Biochemist: The target is a DUF2796 domain-containing protein from Glaciecola.

Target sequence: MSKKIIKRLTGALMVTVIVFHASILNAGPHVHGEAELTIAMENTSLQIQLLAPAADIVGFEHQAKTPQELKSMAGAKKALSQVAQLFVITGARCELSEVTIDMKDLVDAKRDTHAHHHDHLLNNITANYEYKCYSLDELSTIEVNAFDLFPALLRINSMWITERSQGSQVLSKTTRQIRID

Starting nanobody, numbered sequentially: DVQLVESGGGLVHPGGSLRLSCAASGRTSFRYSMGWFRQAPGKDREFVAAISRTGSKTYYADSVQGRFTISRDNDKNSVYLQMNSLKPEDTAVYYCAAGIFFLLLRLEEAYQYWGRGTQVTVSS

Computed backbone of the complex, before any changes:
């Protein structure tokens, strides 16, 4: 009769589940030099979204009016559209299917702010990137090179989610890879 | 940034219908995927329905498929849930949610903005 220590563990499967209530409910004021990056994966679809203060992307946060400011917006839109430079995906073969760059905060007609001081910290730029991926379940890392394109960015607060798991990682100029596990 | 206000809840007999509305204000809601979730007393909040940013894709929990219809009107910054053939099991607080993700729309984690909820009661 083989007796094992089998009976001793029936009640002790306490997994310390750190429940991430990751409410990236980012309704608060933005911080210059800090961006948010969100990554979602479902079946063959990969989505990446960058949310950044307008100042860190175009160099100002007021409504663009001068020719120089409009040129800066066009240049930033072009840089955000160079997706192969911006994101390096390893482990899966992905094809970009859509890019959406929203700069409405810089062109919105609702500039009736009575605060004419230096506090225009609420203007953001949002960039969305959609991919279709072969072997997405084999994705290992995403390298984020936004720091090279936008030197004013110092930190990127990243979060990724899948059907089974989620994680977060703070990125910097020297730590720019997101490991997907 | 975005505020969501639900309306249209109430008391209804089994087999009846209700139409929930969710009005969004602040930043434009047409940049967001929208969802409805519900929470019955003593239970976890659960997914009900979701609609993509453009309205081109819709998703439903199995328990409501064929009875509920989600729709959106981006000109009015509103999302709707038409609820037909209501059952006592549909009794819950219904929450509207808005999210920045285009995927995983059945998960609460996909949504960053939430309304305060509206009560739906299905009772004899």
């Amino acid at each position: 009769m083989s007796k094992k220590i089998i009976k001793r563990l029936t009640g002790a499967l306490m997994v310390t589940v750190i429940v991430f209530h990751a409410s990236i409910l980012n309704a608060g004021p933005h911080v210059h030099g800090e961006a948010e990056l969100t990554i979602a994966m479902e079946n063959t679809s990969l989505q990446i979204q960058l949310l950044a203060p307008a100042a860190d992307i175009v160099g100002f946060e007021h409504q663009a009016k001068t020719p120089q400011e409009l040129k800066s917006m066009a240049g930033a839109k072009k840089a955000l559209s160079q997706v192969a430079q911006l994101f390096v995906i390893t482990g899966a073969r992905c094809e970009l299917s859509e890019v959406t760059i929203d700069m409405k905060d810089l062109v919105d007609a609702k500039r009736d702010t009575h605060a004419h001081h230096h506090d225009h910290l609420l203007n953001n730029i949002t960039a969305n990137y959609e991919y279709k991926c072969y072997s997405l379940d084999e994705l290992s890392t995403i390298e984020v090179n936004a720091f090279d394109l936008f030197p004013a960015l110092l930190r990127i607060n990243s979060m990724w989610i899948t059907e089974r798991s989620q994680g977060s990682q703070v990125l910097s100029k020297t730590t720019r890879q997101i490991r997907i596990d | 940034d975005v505020q969501l206000v639900e309306s249209g809840g109430g008391l209804v007999h089994p087999g009846g219908s209700l139409r929930l509305s969710c009005a969004a204000s602040g930043r434009t809601s047409f940049r967001y995927s929208m969802g409805w979730f519900r929470q019955a007393p003593g239970k976890d909040r659960e997914f009900v329905a979701a609609i993509s940013r453009t309205g081109s894709k819709t998703y439903y929990a199995d328990s409501v498929q064929g009875r509920f219809t989600i729709s959106r009107d981006n000109d009015k910054n509103s999302v709707y849930l038409q609820m037909n053939s209501l059952k006592p099991e549909d009794t819950a607080v219904y929450y509207c949610a808005a999210g920045i993700f285009f995927l995983l729309l059945r998960l609460e984690e996909a949504y960053q903005y939430w309304g305060r909820g509206t009560q739906v009661t299905v009772s004899s």

Structural biologist: Every structure and outcome here comes from a computed prediction of the interface, and none has been confirmed by experiment.

Biochemist: The first candidate is Y111L, in the binder's CDR3. What does the tyrosine touch?

Structural biologist: That is unknown, because the starting design has no reliable placement on the target. The candidate scores below it and is just as poorly placed, so contacts offer no explanation.

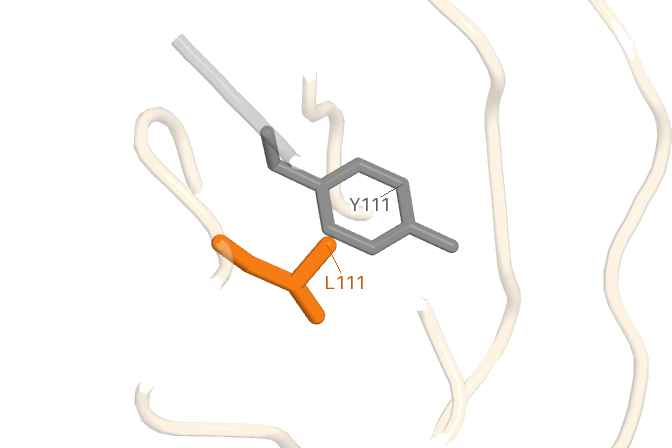
Y111L, with no target residue near enough to draw; close-ups show old side chains in gray, new ones in orange and target residues in blue. The close-ups each come from a single predicted structure, whose polar contacts are dashed; the text goes by what most predictions agree on, which may be fewer bonds.

Biochemist: What about I100L/L104F, also in CDR3?

Structural biologist: Neither old residue has known partners. The pair ranks lower than the start and still finds no definite position. I cannot separate the two effects.

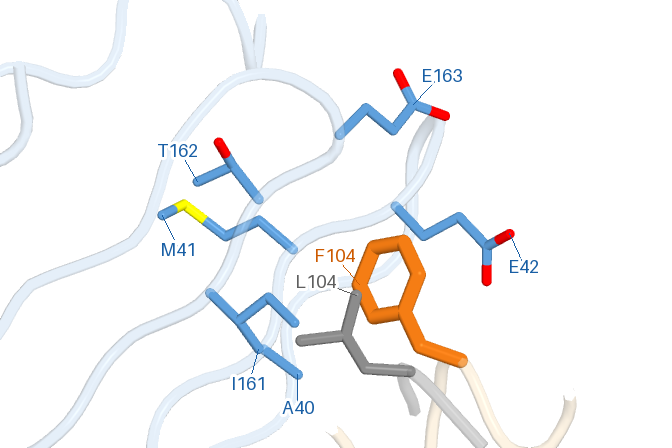
L104F with target A40, M41, E42 and I161 to E163.

Biochemist: And L104Y alone?

Structural biologist: Again the leucine's contacts are unknown. This scores below the start, and the docking stays too uncertain to say why.

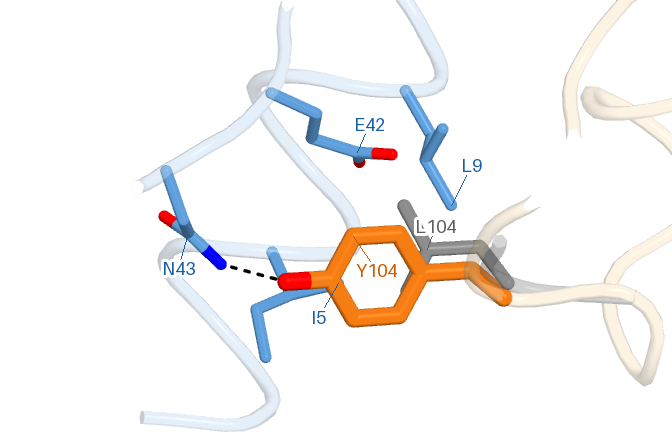
L104Y with target I5, L9, E42 and N43, the old binder laid onto the new pose.

Biochemist: How does I100V/E108A do?

Structural biologist: These CDR3 residues also lack assignable contacts. The candidate ranks higher and becomes the running best. A credible pose emerges, with V100 against target T38, on a strand, and A108 making no lasting contact. A smaller side chain at 100 may fit better, or losing the charge at 108 may help; neither change is isolated.

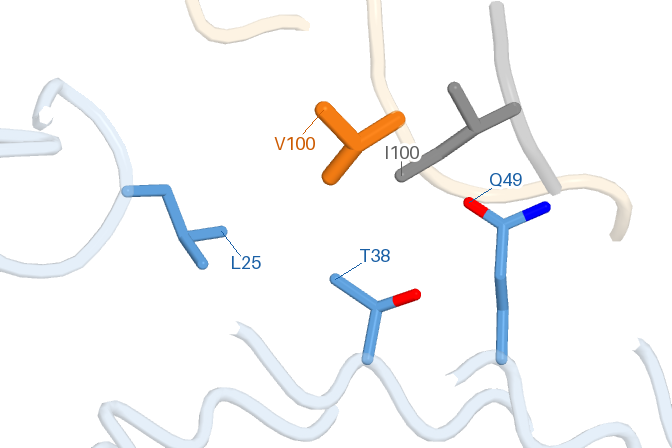
I100V with target L25, T38 and Q49.

Biochemist: With those carried forward, what does F102D do?

Structural biologist: Binder F102 lies against target Q47 and Q49. The change scores above the running best and is kept. The aspartate only grazes Q47, but the pose moves: binder V100 reaches Q49, and F101 leaves target M159, W160 and I161 for Q47 and I48. Removing the ring probably lets its neighbors settle onto that strand.

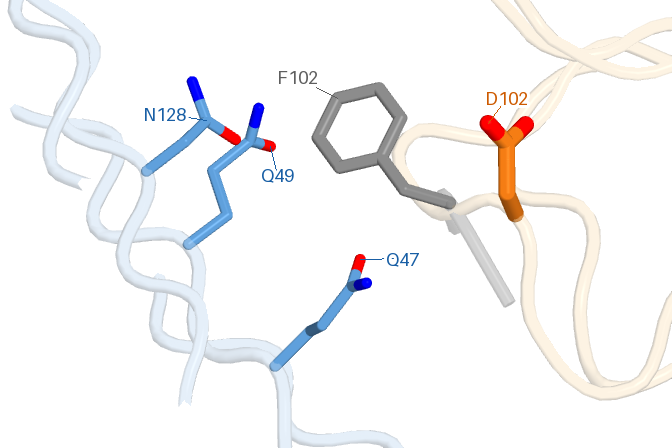
F102D with target Q47, Q49 and N128.

Biochemist: Suppose we take L103I/L104T.

Structural biologist: Binder L103 rests on target A40, E42, S45 and Q47. L104 has a backbone hydrogen bond to E42 and contacts E42, I161, T162 and E163. The pair scores level with the running best, which stays. In a shifted pose, I103 adds M41, while T104 retains the bond and the I161 contact. Binder D102 gains a backbone hydrogen bond to Q47, so gains may offset losses.

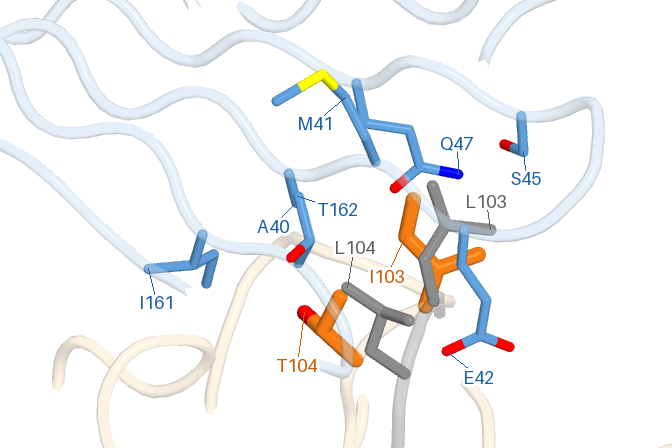
L103I/L104T with target A40, M41, E42, S45, Q47, I161 and T162.

Biochemist: Over in CDR1, how about F30Q?

Structural biologist: F30 leans on target N128. The ranking is essentially unchanged, so phenylalanine remains. The binder moves, with Q30 hydrogen-bonding to target Q49 and binder R27 to the backbone of target L122. These polar contacts seem worth about as much as the ring's packing.

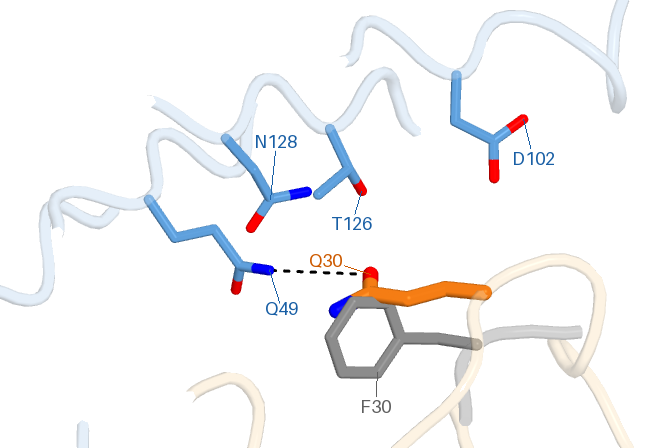
F30Q with target Q49, D102, T126 and N128.

Biochemist: What happens with D102T/Y113A?

Structural biologist: In CDR3, D102 brushes target Q47 and Y113 contacts target A27. The candidate ties with the running best and is not adopted. T102 hydrogen-bonds to Q47, and the new pose gives binder R27 and R53 salt bridges to target D102 and E98. However, A113 has no stable partner and binder F101 loses target I39, which may cancel the gains.

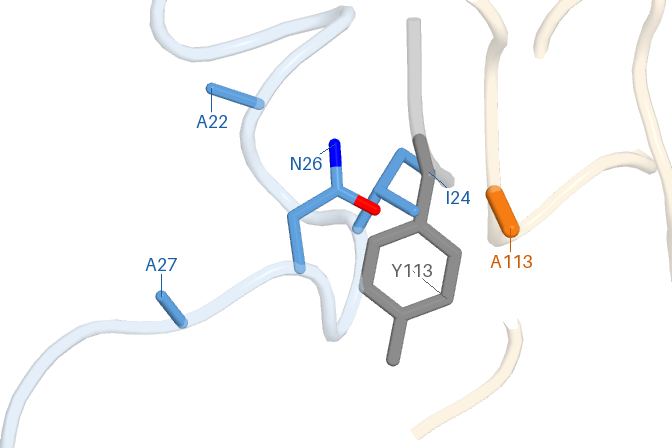
Y113A with target A22, I24, N26 and A27.

Biochemist: And L103F?

Structural biologist: The leucine covers target A40, E42, S45 and Q47. Phenylalanine ranks lower. It keeps those partners and adds M41, but the binder shifts and F101 loses target I39, I48 and Q49. The larger ring apparently finds room at that residue's expense.

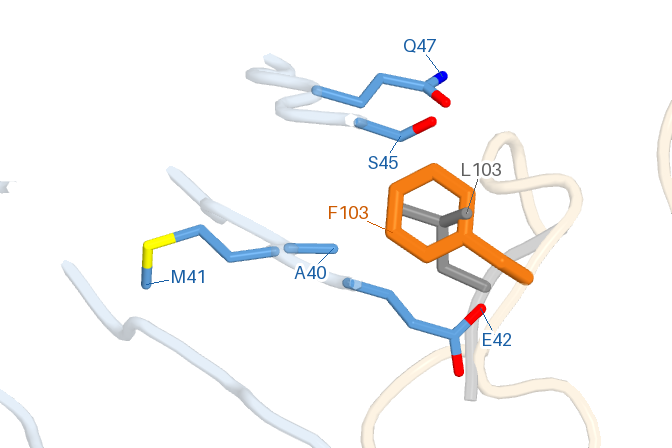
L103F with target A40, M41, E42, S45 and Q47.

Biochemist: Where does L104S land?

Structural biologist: L104 spans from target E42 to the I161 to E163 stretch. Serine scores far below the running best, and the prediction no longer places the binder reliably. Threonine was tolerated alongside L103I, so serine may offer too little nonpolar surface for I161.

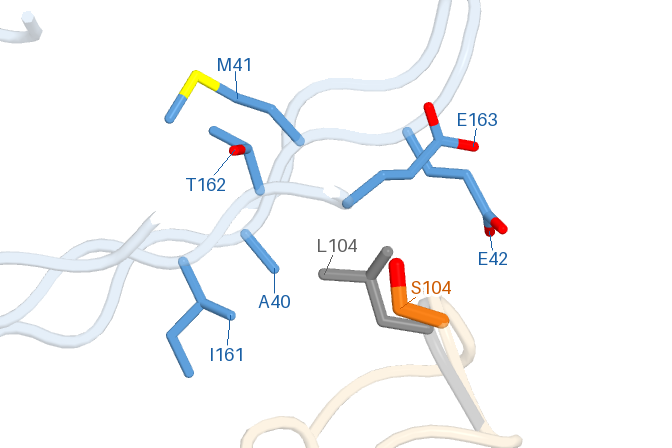
L104S laid onto the earlier design's pose, with target A40, M41, E42 and I161 to E163.

Biochemist: What about L103W?

Structural biologist: This replaces the leucine lying over target A40 and Q47. It ranks far lower, with no trustworthy pose. Since phenylalanine already displaces the loop, the larger indole is plausibly too bulky.

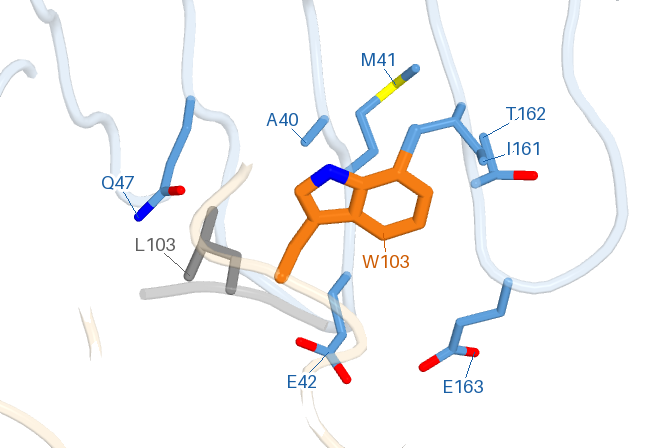
L103W with target A40, M41, E42, Q47 and I161 to E163.

Biochemist: How does L104F fare alone, in this background?

Structural biologist: The leucine sits between target E42 and I161. The candidate falls far below the running best and loses its defined placement. With serine also scoring poorly, I infer that this site prefers a medium-sized, branched side chain.

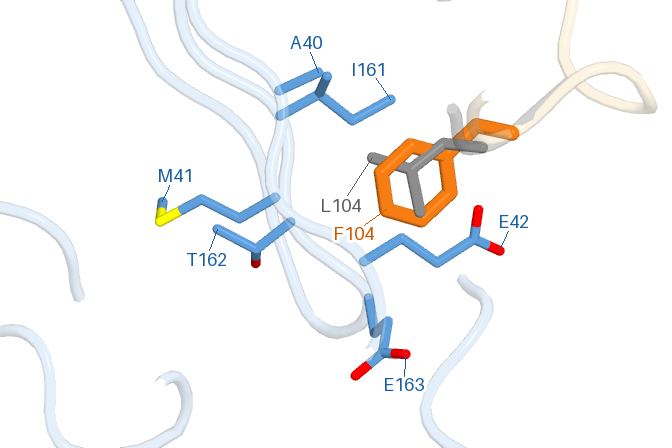
L104F with target A40, M41, E42 and I161 to E163.

Biochemist: Further along CDR3, what does Q112I do?

Structural biologist: Q112 just reaches target T38. The change ranks about equally and is left out. Isoleucine makes the same faint contact, and binder E109 picks up target Q166. The position is probably too peripheral for added hydrophobicity to matter.

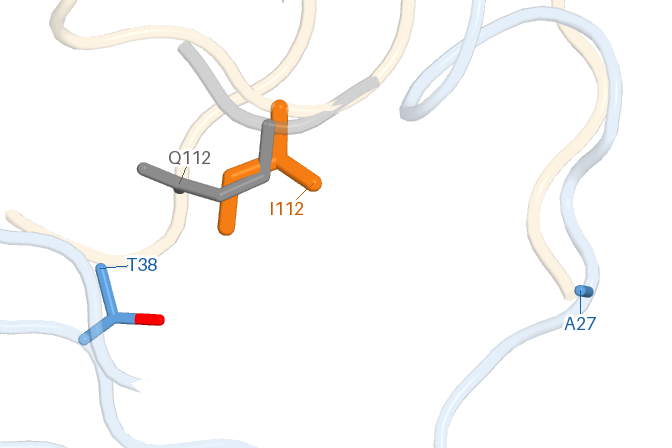
Q112I with target A27 and T38.

Biochemist: And E109G?

Structural biologist: This CDR3 glutamate presses against target I161. Glycine scores above the running best and takes over. It only skims I161 and Q166, while binder L107 now meets I161. Removing the side chain likely lets a leucine cover that hydrophobic residue in place of a charged one.

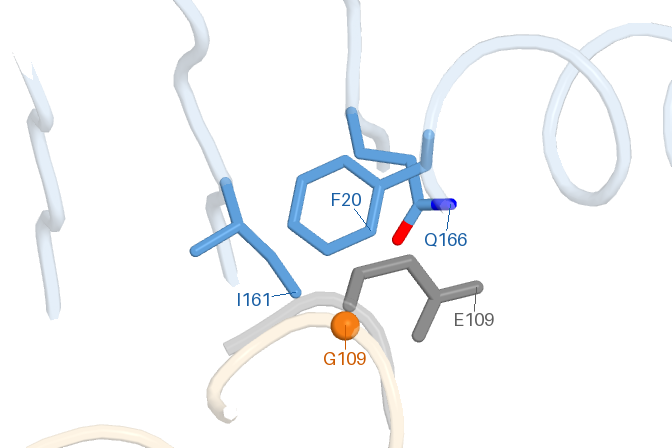
E109G with target F20, I161 and Q166.

Biochemist: Building on that, what about V100L?

Structural biologist: V100 nestles against target T38 and Q49. Leucine ranks far lower. It hardly reaches those two or M159, and binder F101 slides from target Q47, I48 and Q49 back to M159 and I161. Binder R31 also nears the like-charged target K104. The longer side chain seems to lever the loop off the strand.

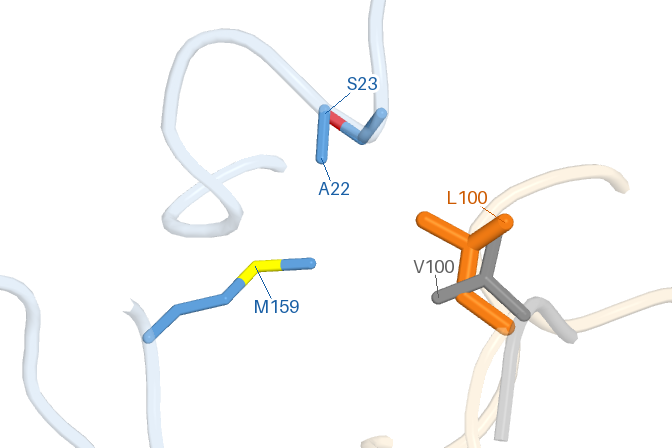
V100L with target A22, S23 and M159, the old binder laid onto the new pose.

Biochemist: How does L103K compare?

Structural biologist: L103 still touches target A40, E42, S45 and Q47. Lysine scores below the running best. The pose shifts, yet it keeps all four partners and hydrogen-bonds to S45 and Q47. The contacts don't explain the drop, though partly burying a charge could be costly.

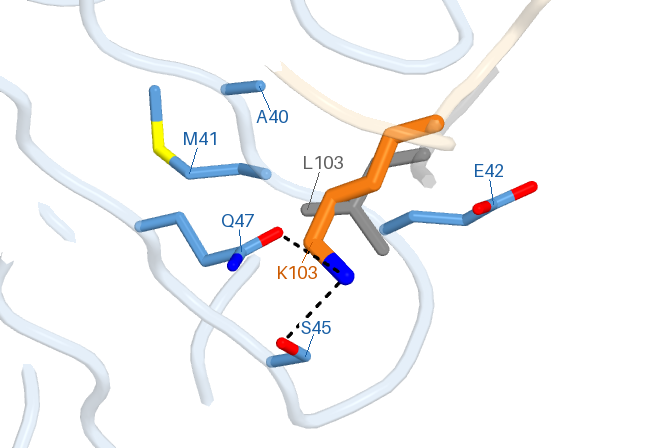
L103K with target A40, M41, E42, S45 and Q47.

Biochemist: And G109V?

Structural biologist: The glycine lightly touches target I161 and Q166. With valine, the design ranks lower. V109 takes up I161, and as the pose moves, binder L107 leaves it for E163. Like glutamate, valine appears to compete with L107.

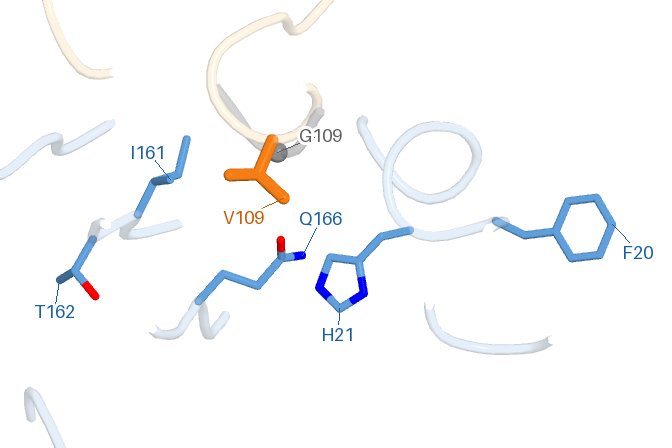
G109V with target F20, H21, I161, T162 and Q166.

Biochemist: Which design comes out best overall?

Structural biologist: The one carrying I100V/F102D/E108A/E109G. It ranks far higher than the start, although its predicted interface is only moderately confident.

Its sequence: DVQLVESGGGLVHPGGSLRLSCAASGRTSFRYSMGWFRQAPGKDREFVAAISRTGSKTYYADSVQGRFTISRDNDKNSVYLQMNSLKPEDTAVYYCAAGVFDLLLRLAGAYQYWGRGTQVTVSS

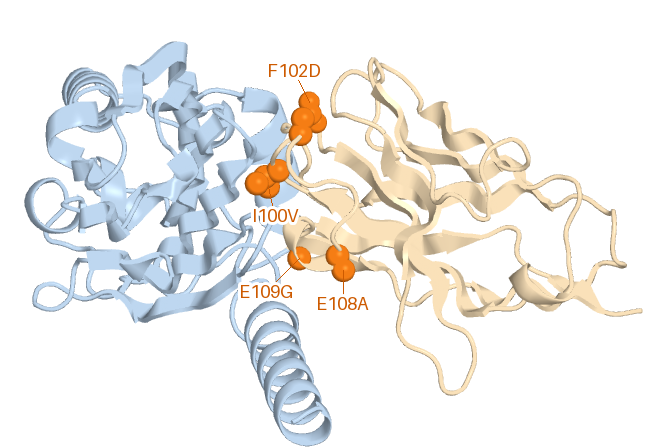
The final complex, with the target pale blue, the binder pale orange and side chains that differ from the start as orange spheres.

Biochemist: So what does this target want from a binder?

Structural biologist: The predictions favor a largely hydrophobic CDR3 laid across the target's strands. That means a compact valine at binder position 100, against target T38 and Q49, and F101 spread over T38 to A40 and Q47 to Q49. Leucine suits 103, over target A40, E42, S45 and Q47. It also suits 104, which bonds to E42 through the backbone and reaches I161 to E163. Binder L107 covers target I161, while at the margins R27 forms a salt bridge with target D105 and Q112 contacts T38.

They also favor a small polar residue at binder position 102 and glycine at 109, apparently to leave room for nearby side chains. They disfavor aromatic rings at 102, 103 and 104, leucine at 100, lysine at 103, serine at 104, and glutamate or valine at 109. Extra hydrogen bonds and salt bridges bring no net predicted gain in these candidates; what seems to matter more is keeping F101 and the leucines seated.